Side-chain choices for a minibinder against a helix-turn-helix protein

The site on this target, a helix-turn-helix domain-containing protein from Gammaproteobacteria, posed a mixed chemical problem. Aromatic and aliphatic side chains lay beside a short loop with exposed backbone groups, and charged residues bordered them, so the 93-residue minibinder had to face greasy and polar surfaces at once. All structures and binding effects described here were computed, not measured.

Target sequence: MFSSPTPVEINNIRRNILMTTPVSLMDDQMVDMAFITQLNGLTDKWFYRLIRDGAFPAPIKLGRSSRWLKSEVEAWLQARIAQPRP

Starting binder: PLSLAELAIRARVMLVILEDISKLLSERFHRRFSARIERLIEESRGMTDREFVREAARLLREMAEAAKASEDPDLRELGREIEAIAERLERAQ

Co-folded model of the target and the binder:
């Protein structure tokens, strides 16, 4: 008979993730357009124009809903902040 | 309630996104502000969060006023959105 991991095992897994990686490996989330607009205060129409031009990540389609991985949005932002200039 | 650090991140994100959106909407508007956005982002490496939020609010206010004066209704709408963010940053002073 198999049983769930012990509380000690669960805590060790969680601690290792927090101590060893900046990337959210087991806690990655899907976010929606509302999350994205709340990061900056702009409305969704500007992001859909960026998506069409290939300047923002394409959404994951879940029926009629648009979703992104939170890590994907954060990486996109970091890349733009760190972009080299002439 | 947002901390100064969170406001600084949001302002930086806003400026970066505005550079891309401005390029899509109006090459003239983009040309007017692009170098100033890029300079502020570069100078922010040597600023405190309070200093950056103050300078970002100033730049965003100028962009909002210019955009709201445009004949292009899309740019005017963007200008109102920029203004709301600038007002939030100003109130954090």
């Amino acid at each position: 008979m198999f049983s769930s991991p012990t509380p000690v095992e669960i805590n060790n897994i969680r601690r290792n993730i927090l101590m060893t990686t900046p990337v959210s490996l087991m806690d990655d989330q899907m976010v929606d357009m509302a999350f994205i607009t709340q990061l900056n205060g702009l409305t969704d129409k500007w992001f859909y124009r960026l998506i069409r031009d290939g300047a923002f990540p394409a959404p994951i389609k879940l029926g009629r809903s648009s979703r992104w991985l939170k890590s994907e949005v954060e990486a996109w932002l970091q890349a733009r902040i760190a972009q080299p200039r002439p | 309630p947002l901390s100064l650090a969170e406001l600084a991140i949001r302002a930086r994100v806003m400026l970066v996104i505005l550079e891309d959106i401005s390029k899509l909407l109006s090459e003239r508007f983009h040309r007017r502000f692009s170098a100033r956005i890029e300079r502020l982002i570069e100078e922010s490496r040597g600023m405190t969060d309070r200093e950056f939020v103050r300078e970002a609010a100033r730049l965003l206010r100028e962009m909002a006023e210019a955009a709201k004066a445009s004949e292009d209704p899309d740019l005017r709408e963007l200008g109102r959105e920029i203004e709301a963010i600038a007002e939030r940053l100003e109130r954090a002073q």

The binder laid helix 1 across the middle of the site, with helix 4 beside target T43, K45 and W46 and helix 2 near the target's C-terminal tail. Each design was compared with the baseline, meaning the best variant up to that point.

The first design carried R12→H in helix 1, where the arginine had only grazed target I81. Applied to the baseline, it was predicted to be binding-neutral. The histidine brushed target R14 instead, while binder R10 and L18 lost their packing against target L39 and L42, respectively. Position 12 looked peripheral, and arginine stayed.

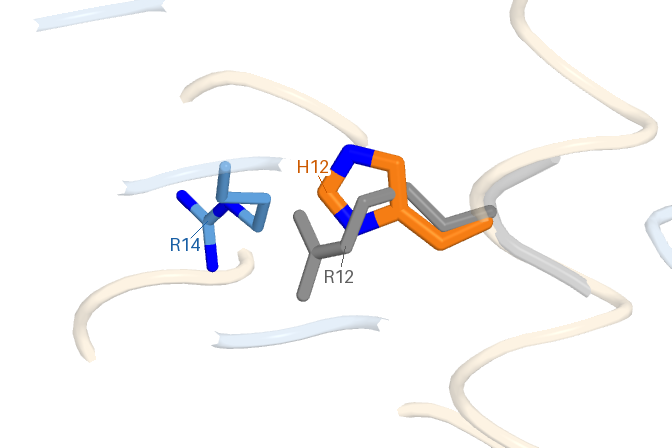
R12→H near target R14, with the old binder laid onto the new pose, the old side chain in gray, the new one in orange and target residues in blue. Throughout, dashed lines are the polar contacts of just the one model drawn; a bond that most other predictions lack is treated as absent in the text.

L24→Q and E77→Q changed a helix 1 leucine resting on target R49 and D53 and a helix 4 glutamate salt-bridged to target K45. The pair made modelled binding no different and was not kept. Q24 still met target D53, while Q77 hydrogen-bonded to target K45 and leaned on W46, possibly offsetting the lost charge pair.

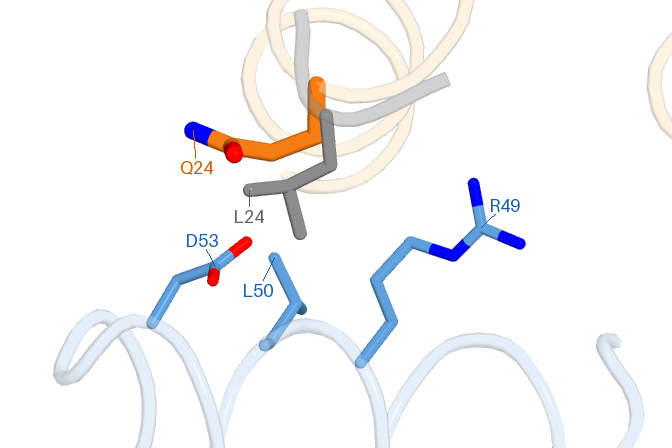
L24→Q beside target R49, L50 and D53.

L24→V shortened that same leucine, alongside R39→N at a helix 2 position with no steady target contact. In the predictions, these seemed not to matter for binding, and the baseline stood. Valine touched target D53 but not R49, and binder N39 remained uninvolved. The leucine's contact with target R49 was probably worth little.

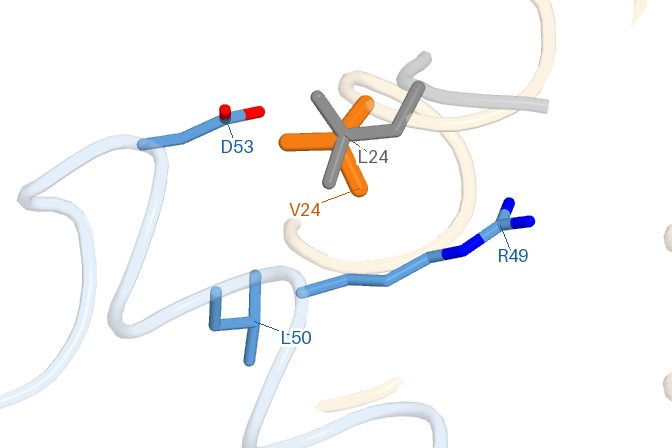
L24→V with target R49, L50 and D53.

Next came A35→R and E81→A. The helix 2 alanine had no consistent partner, while the helix 4 glutamate lay against target T43 and W46, hydrogen-bonding to both side chains and the T43 backbone. Together the substitutions were predicted to disfavor binding and were dropped. No reliable bound arrangement emerged. Alanine cannot make those hydrogen bonds, which was a plausible cause, although the added arginine could also have contributed.

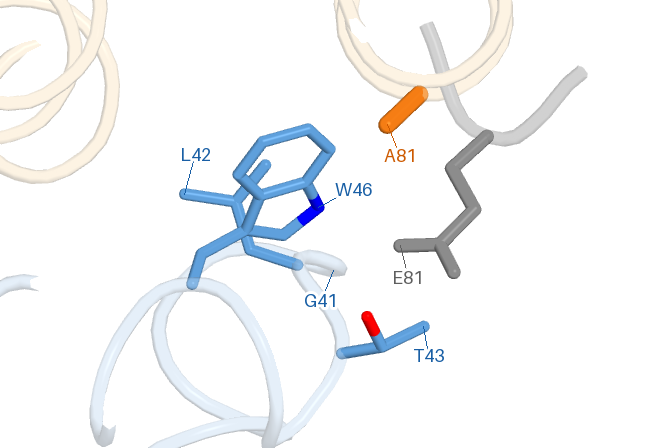
E81→A near target G41, L42, T43 and W46.

R12→I put a branched hydrophobe in place of the arginine that skimmed target I81. Predicted binding was about the same, so the baseline did not change. Isoleucine packed against target I81, but the binder shifted and its L18 came off target L42, perhaps trading one hydrophobic contact for another.

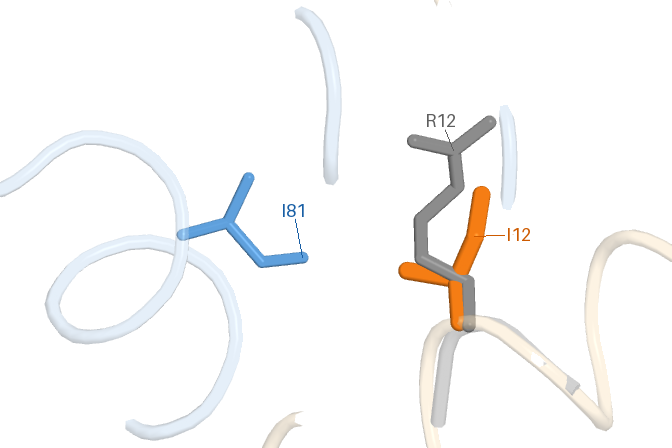
R12→I beside target I81, with the old binder laid onto the new pose.

M14→A trimmed a helix 1 methionine that lay against L42 in the target's loop. In the models this seemed to help binding, and it was carried forward. The alanine sat against target N40. A methyl group may have let the helix fit more comfortably beside the loop, and alanine is also a good helix former.

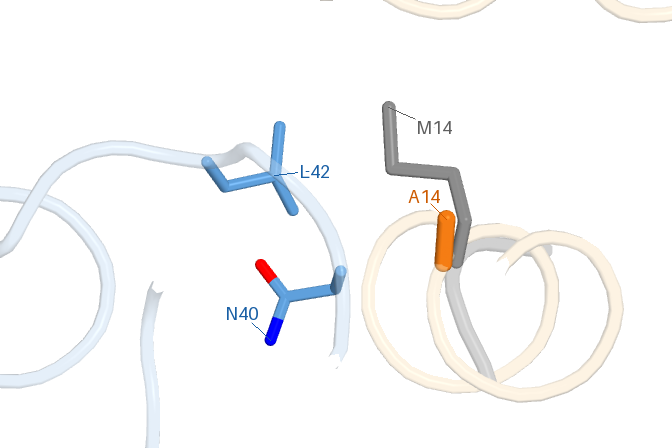
M14→A next to target N40 and L42.

A14→H then placed a polar ring where the alanine met target N40. Applied to the new baseline, it strongly disfavored predicted binding, and alanine was retained. Histidine still touched target N40 and even hydrogen-bonded to its backbone. Accommodating the ring so close to the loop probably cost more than that bond returned.

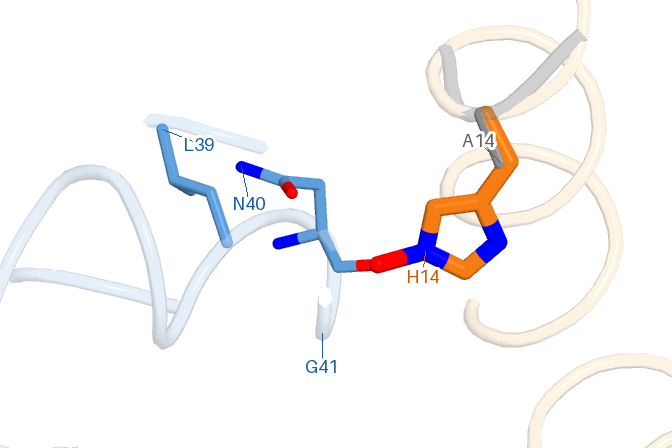
A14→H near target L39, N40 and G41, with the old binder laid onto the new pose.

I17→T was paired with E77→S. The helix 1 isoleucine had contacted target N40, L42, F47 and W76, and the glutamate on this baseline touched target K45 and W46, forming a salt bridge with the lysine. The pair made computed binding stronger, and both joined the baseline. T17 kept target L42, F47 and W76 but released N40. S77 hydrogen-bonded to target K45, which lost its salt bridge to binder D74 as well. Smaller side chains may have eased the fit, but the contacts did not clearly explain the gain, and neither substitution was tested alone.

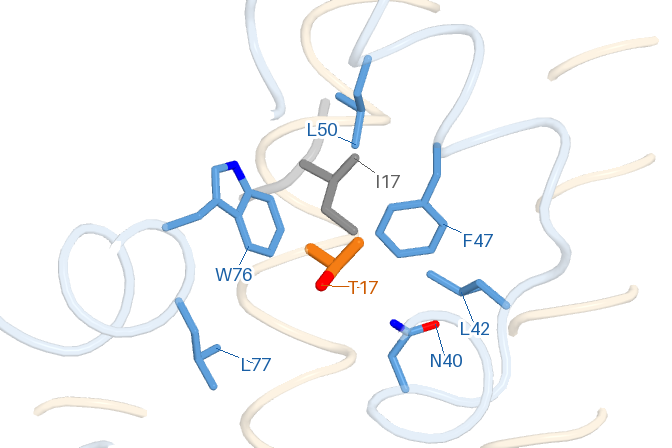
I17→T among target N40, L42, F47, L50, W76 and L77.

A14→I offered target N40 a larger hydrophobic neighbor than the alanine it had been touching. This seemed to hurt modelled binding and was set aside. Isoleucine reached no new partner. With methionine, histidine and isoleucine all ranking below alanine, limited room was the simplest reading of position 14.

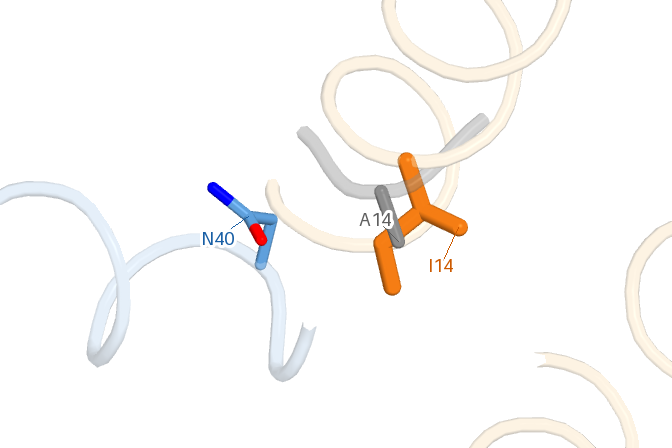
A14→I against target N40.

V13→N introduced an amide at a helix 1 valine that contacted target L39, N40 and L77. It was predicted to favor binding by a large margin and became the baseline. Asparagine stayed against target N40 and L77 and hydrogen-bonded to the L39 backbone, while binder V16 picked up target I81. The likely advantage was a side chain that satisfied a backbone polar group while remaining compact enough to pack.

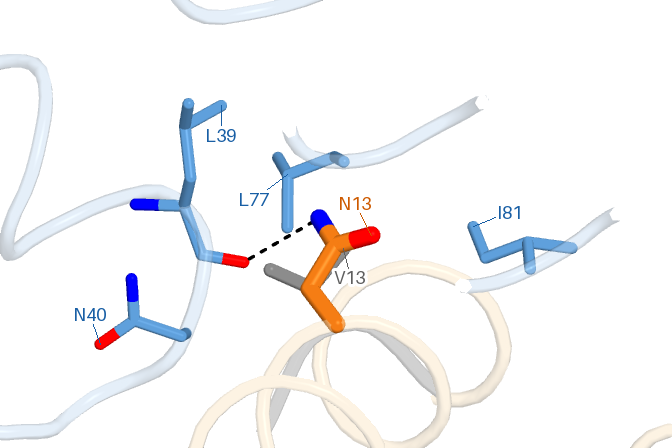
V13→N with target L39, N40, L77 and I81.

V16→Y and D74→S altered the helix 1 valine lying on target R80 and I81 and the helix 4 aspartate paired with target R49. They made predicted binding much weaker and were discarded. The binder could not be placed with confidence, so the new contacts were unknown. Crowding by tyrosine, loss of the salt bridge, or both could have been responsible.

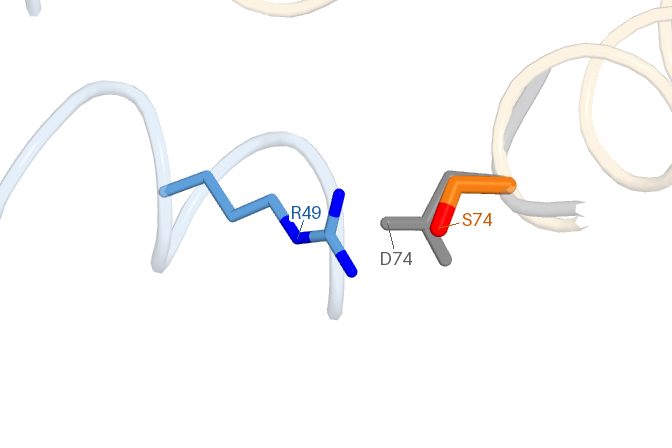
D74→S near target R49, with the variant laid onto the earlier design's pose.

I21→V and L78→F both involved target W46, which I21 touched from helix 1 and L78 from helix 4. The isoleucine also reached target L50. Computationally, the combination seemed to hurt binding badly, and it was not kept. There was no dependable complex to inspect. Shrinking one neighbor of the tryptophan while enlarging another may have spoiled the fit, though this design alone could not separate the effects.

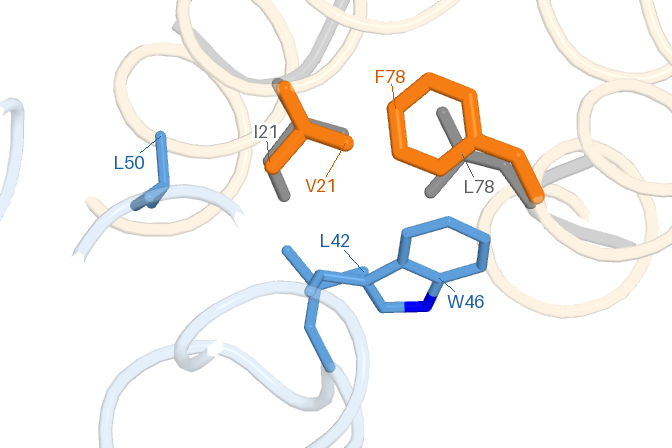
I21→V and L78→F around target L42, W46 and L50.

D20→F and S77→I replaced two polar residues, the helix 1 aspartate that lay against target R80 in a salt bridge and the serine hydrogen-bonded to target K45. Applied to the baseline, they disfavored computed binding, so both polar residues stayed. F20 packed against target W76 and R80, and I77 against target W46. The added nonpolar contact apparently did not repay the loss of polar partners for the target's basic side chains.

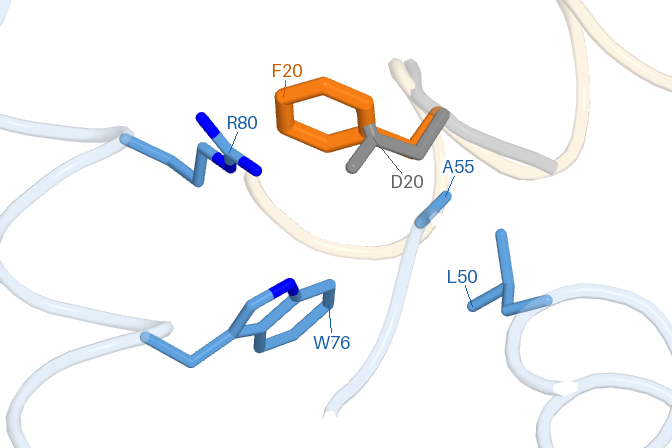
D20→F near target L50, A55, W76 and R80.

L18→K put a charge on helix 1 where leucine had rested against target L42. It made predicted binding far weaker, and leucine was retained. The models settled on no trustworthy pose. Earlier designs had lost this leucine contact with little effect, so the trouble more likely came from placing a charged amine in hydrophobic surroundings.

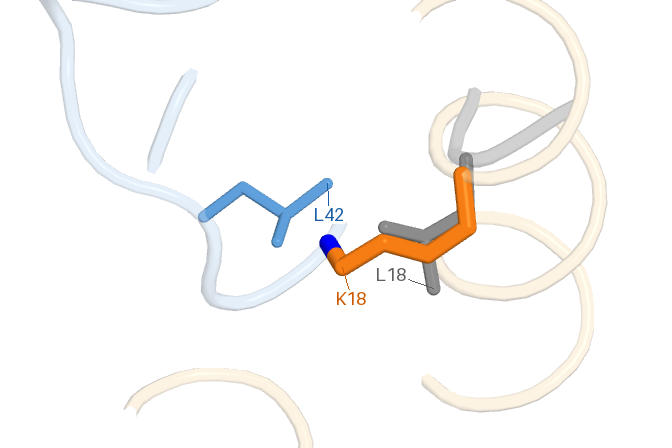
L18→K beside target L42, with the variant laid onto the earlier design's pose.

R12→K came with E38→A. On this baseline the arginine packed against target I81, while the helix 2 glutamate, originally salt-bridged to target R85, no longer had a steady partner. The pair seemed to help predicted binding, and both were carried forward. K12 kept target I81, and binder A38 and I41 both gained contact with target P84. Helix 2 may have fitted more closely against the tail, although the lysine's share of the gain could not be separated out.

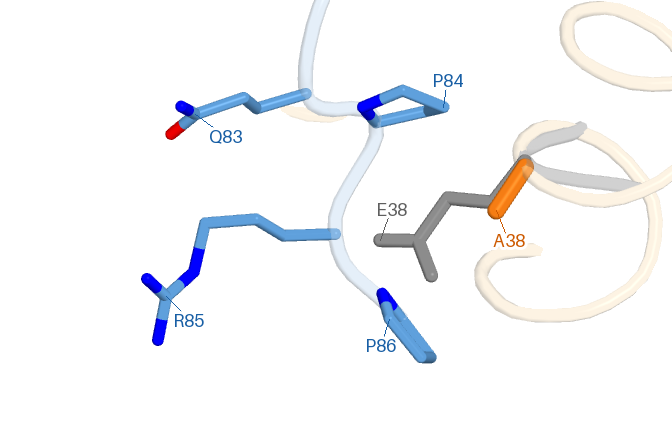
E38→A alongside target Q83, P84, R85 and P86.

L78→W and I85→Y placed aromatics on helix 4, where the leucine met target W46 and the isoleucine met target G41 and L42. They were predicted to disfavor binding heavily and were dropped. No convincing docked structure resulted. One or both rings were probably too bulky for spaces that had held aliphatic side chains.

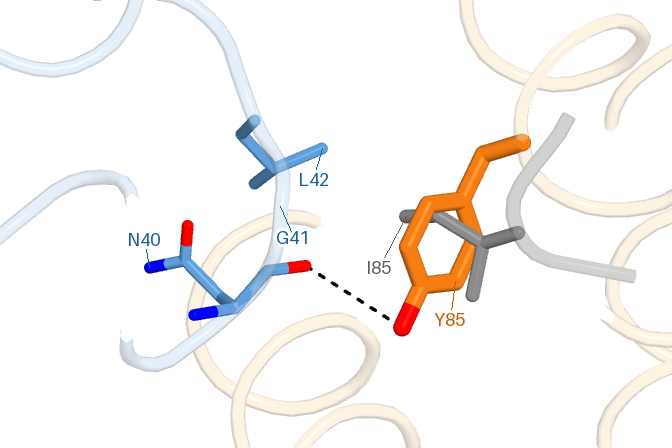
I85→Y near target N40, G41 and L42.

I21→V by itself removed one carbon from the isoleucine touching target W46 and L50. It made modelled binding no different, and the baseline stood. Valine preserved both contacts. That pointed to L78→F, alone or in combination with the valine, as the likely problem in the earlier pair.

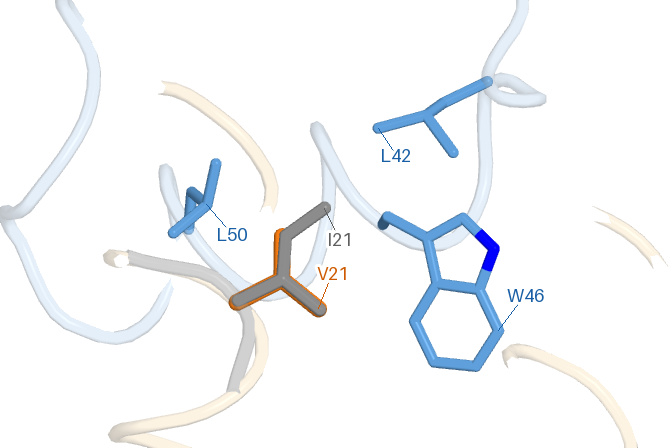
I21→V with target L42, W46 and L50.

The best design overall carried R12→K, V13→N, M14→A, I17→T, E38→A and E77→S. Its predicted binding ranked far above that of the start, and its interface was modelled with confidence.

Final binder: PLSLAELAIRAKNALVTLEDISKLLSERFHRRFSARIARLIEESRGMTDREFVREAARLLREMAEAAKASEDPDLRSLGREIEAIAERLERAQ

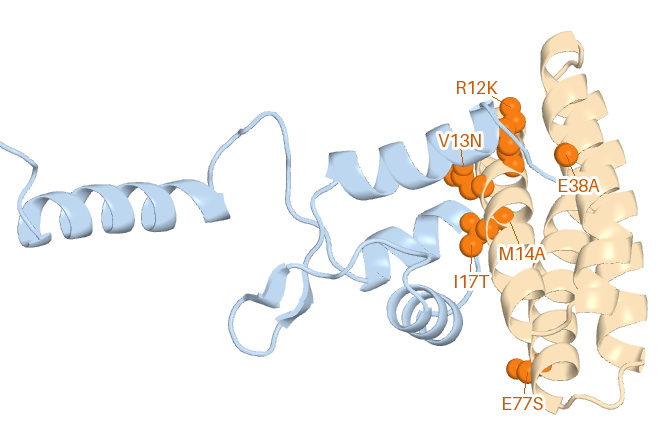
The whole final complex, with the target pale blue, the binder pale orange and side chains that differ from the start shown as orange spheres.

For this target, the predictions favored compact side chains where binder helix 1 passed the target's L39 to L42 stretch. The clearest preferences were asparagine at position 13, bonding to the target L39 backbone, and alanine at 14. Threonine at 17 fitted against target L42, F47 and W76, though its benefit was seen only together with serine at 77. Aliphatic residues at binder positions 18, 21, 25, 78 and 85 covered the patch formed by target L42, W46 and L50, with either isoleucine or valine acceptable at 21.

Around that core, the favored design kept polar partners: binder E81 for target T43 and W46, D20 for target R80, D74 for target R49 and S77 for target K45. Support for these, and for alanine at 38 beside target P84, came from paired substitutions and was less direct. Binder positions 12 and 24 tolerated variety. The predictions argued against bulk at 14 and lysine at 18 and, more tentatively, against aromatics at 16, 78 or 85 and trading the polar border for extra hydrophobic contact.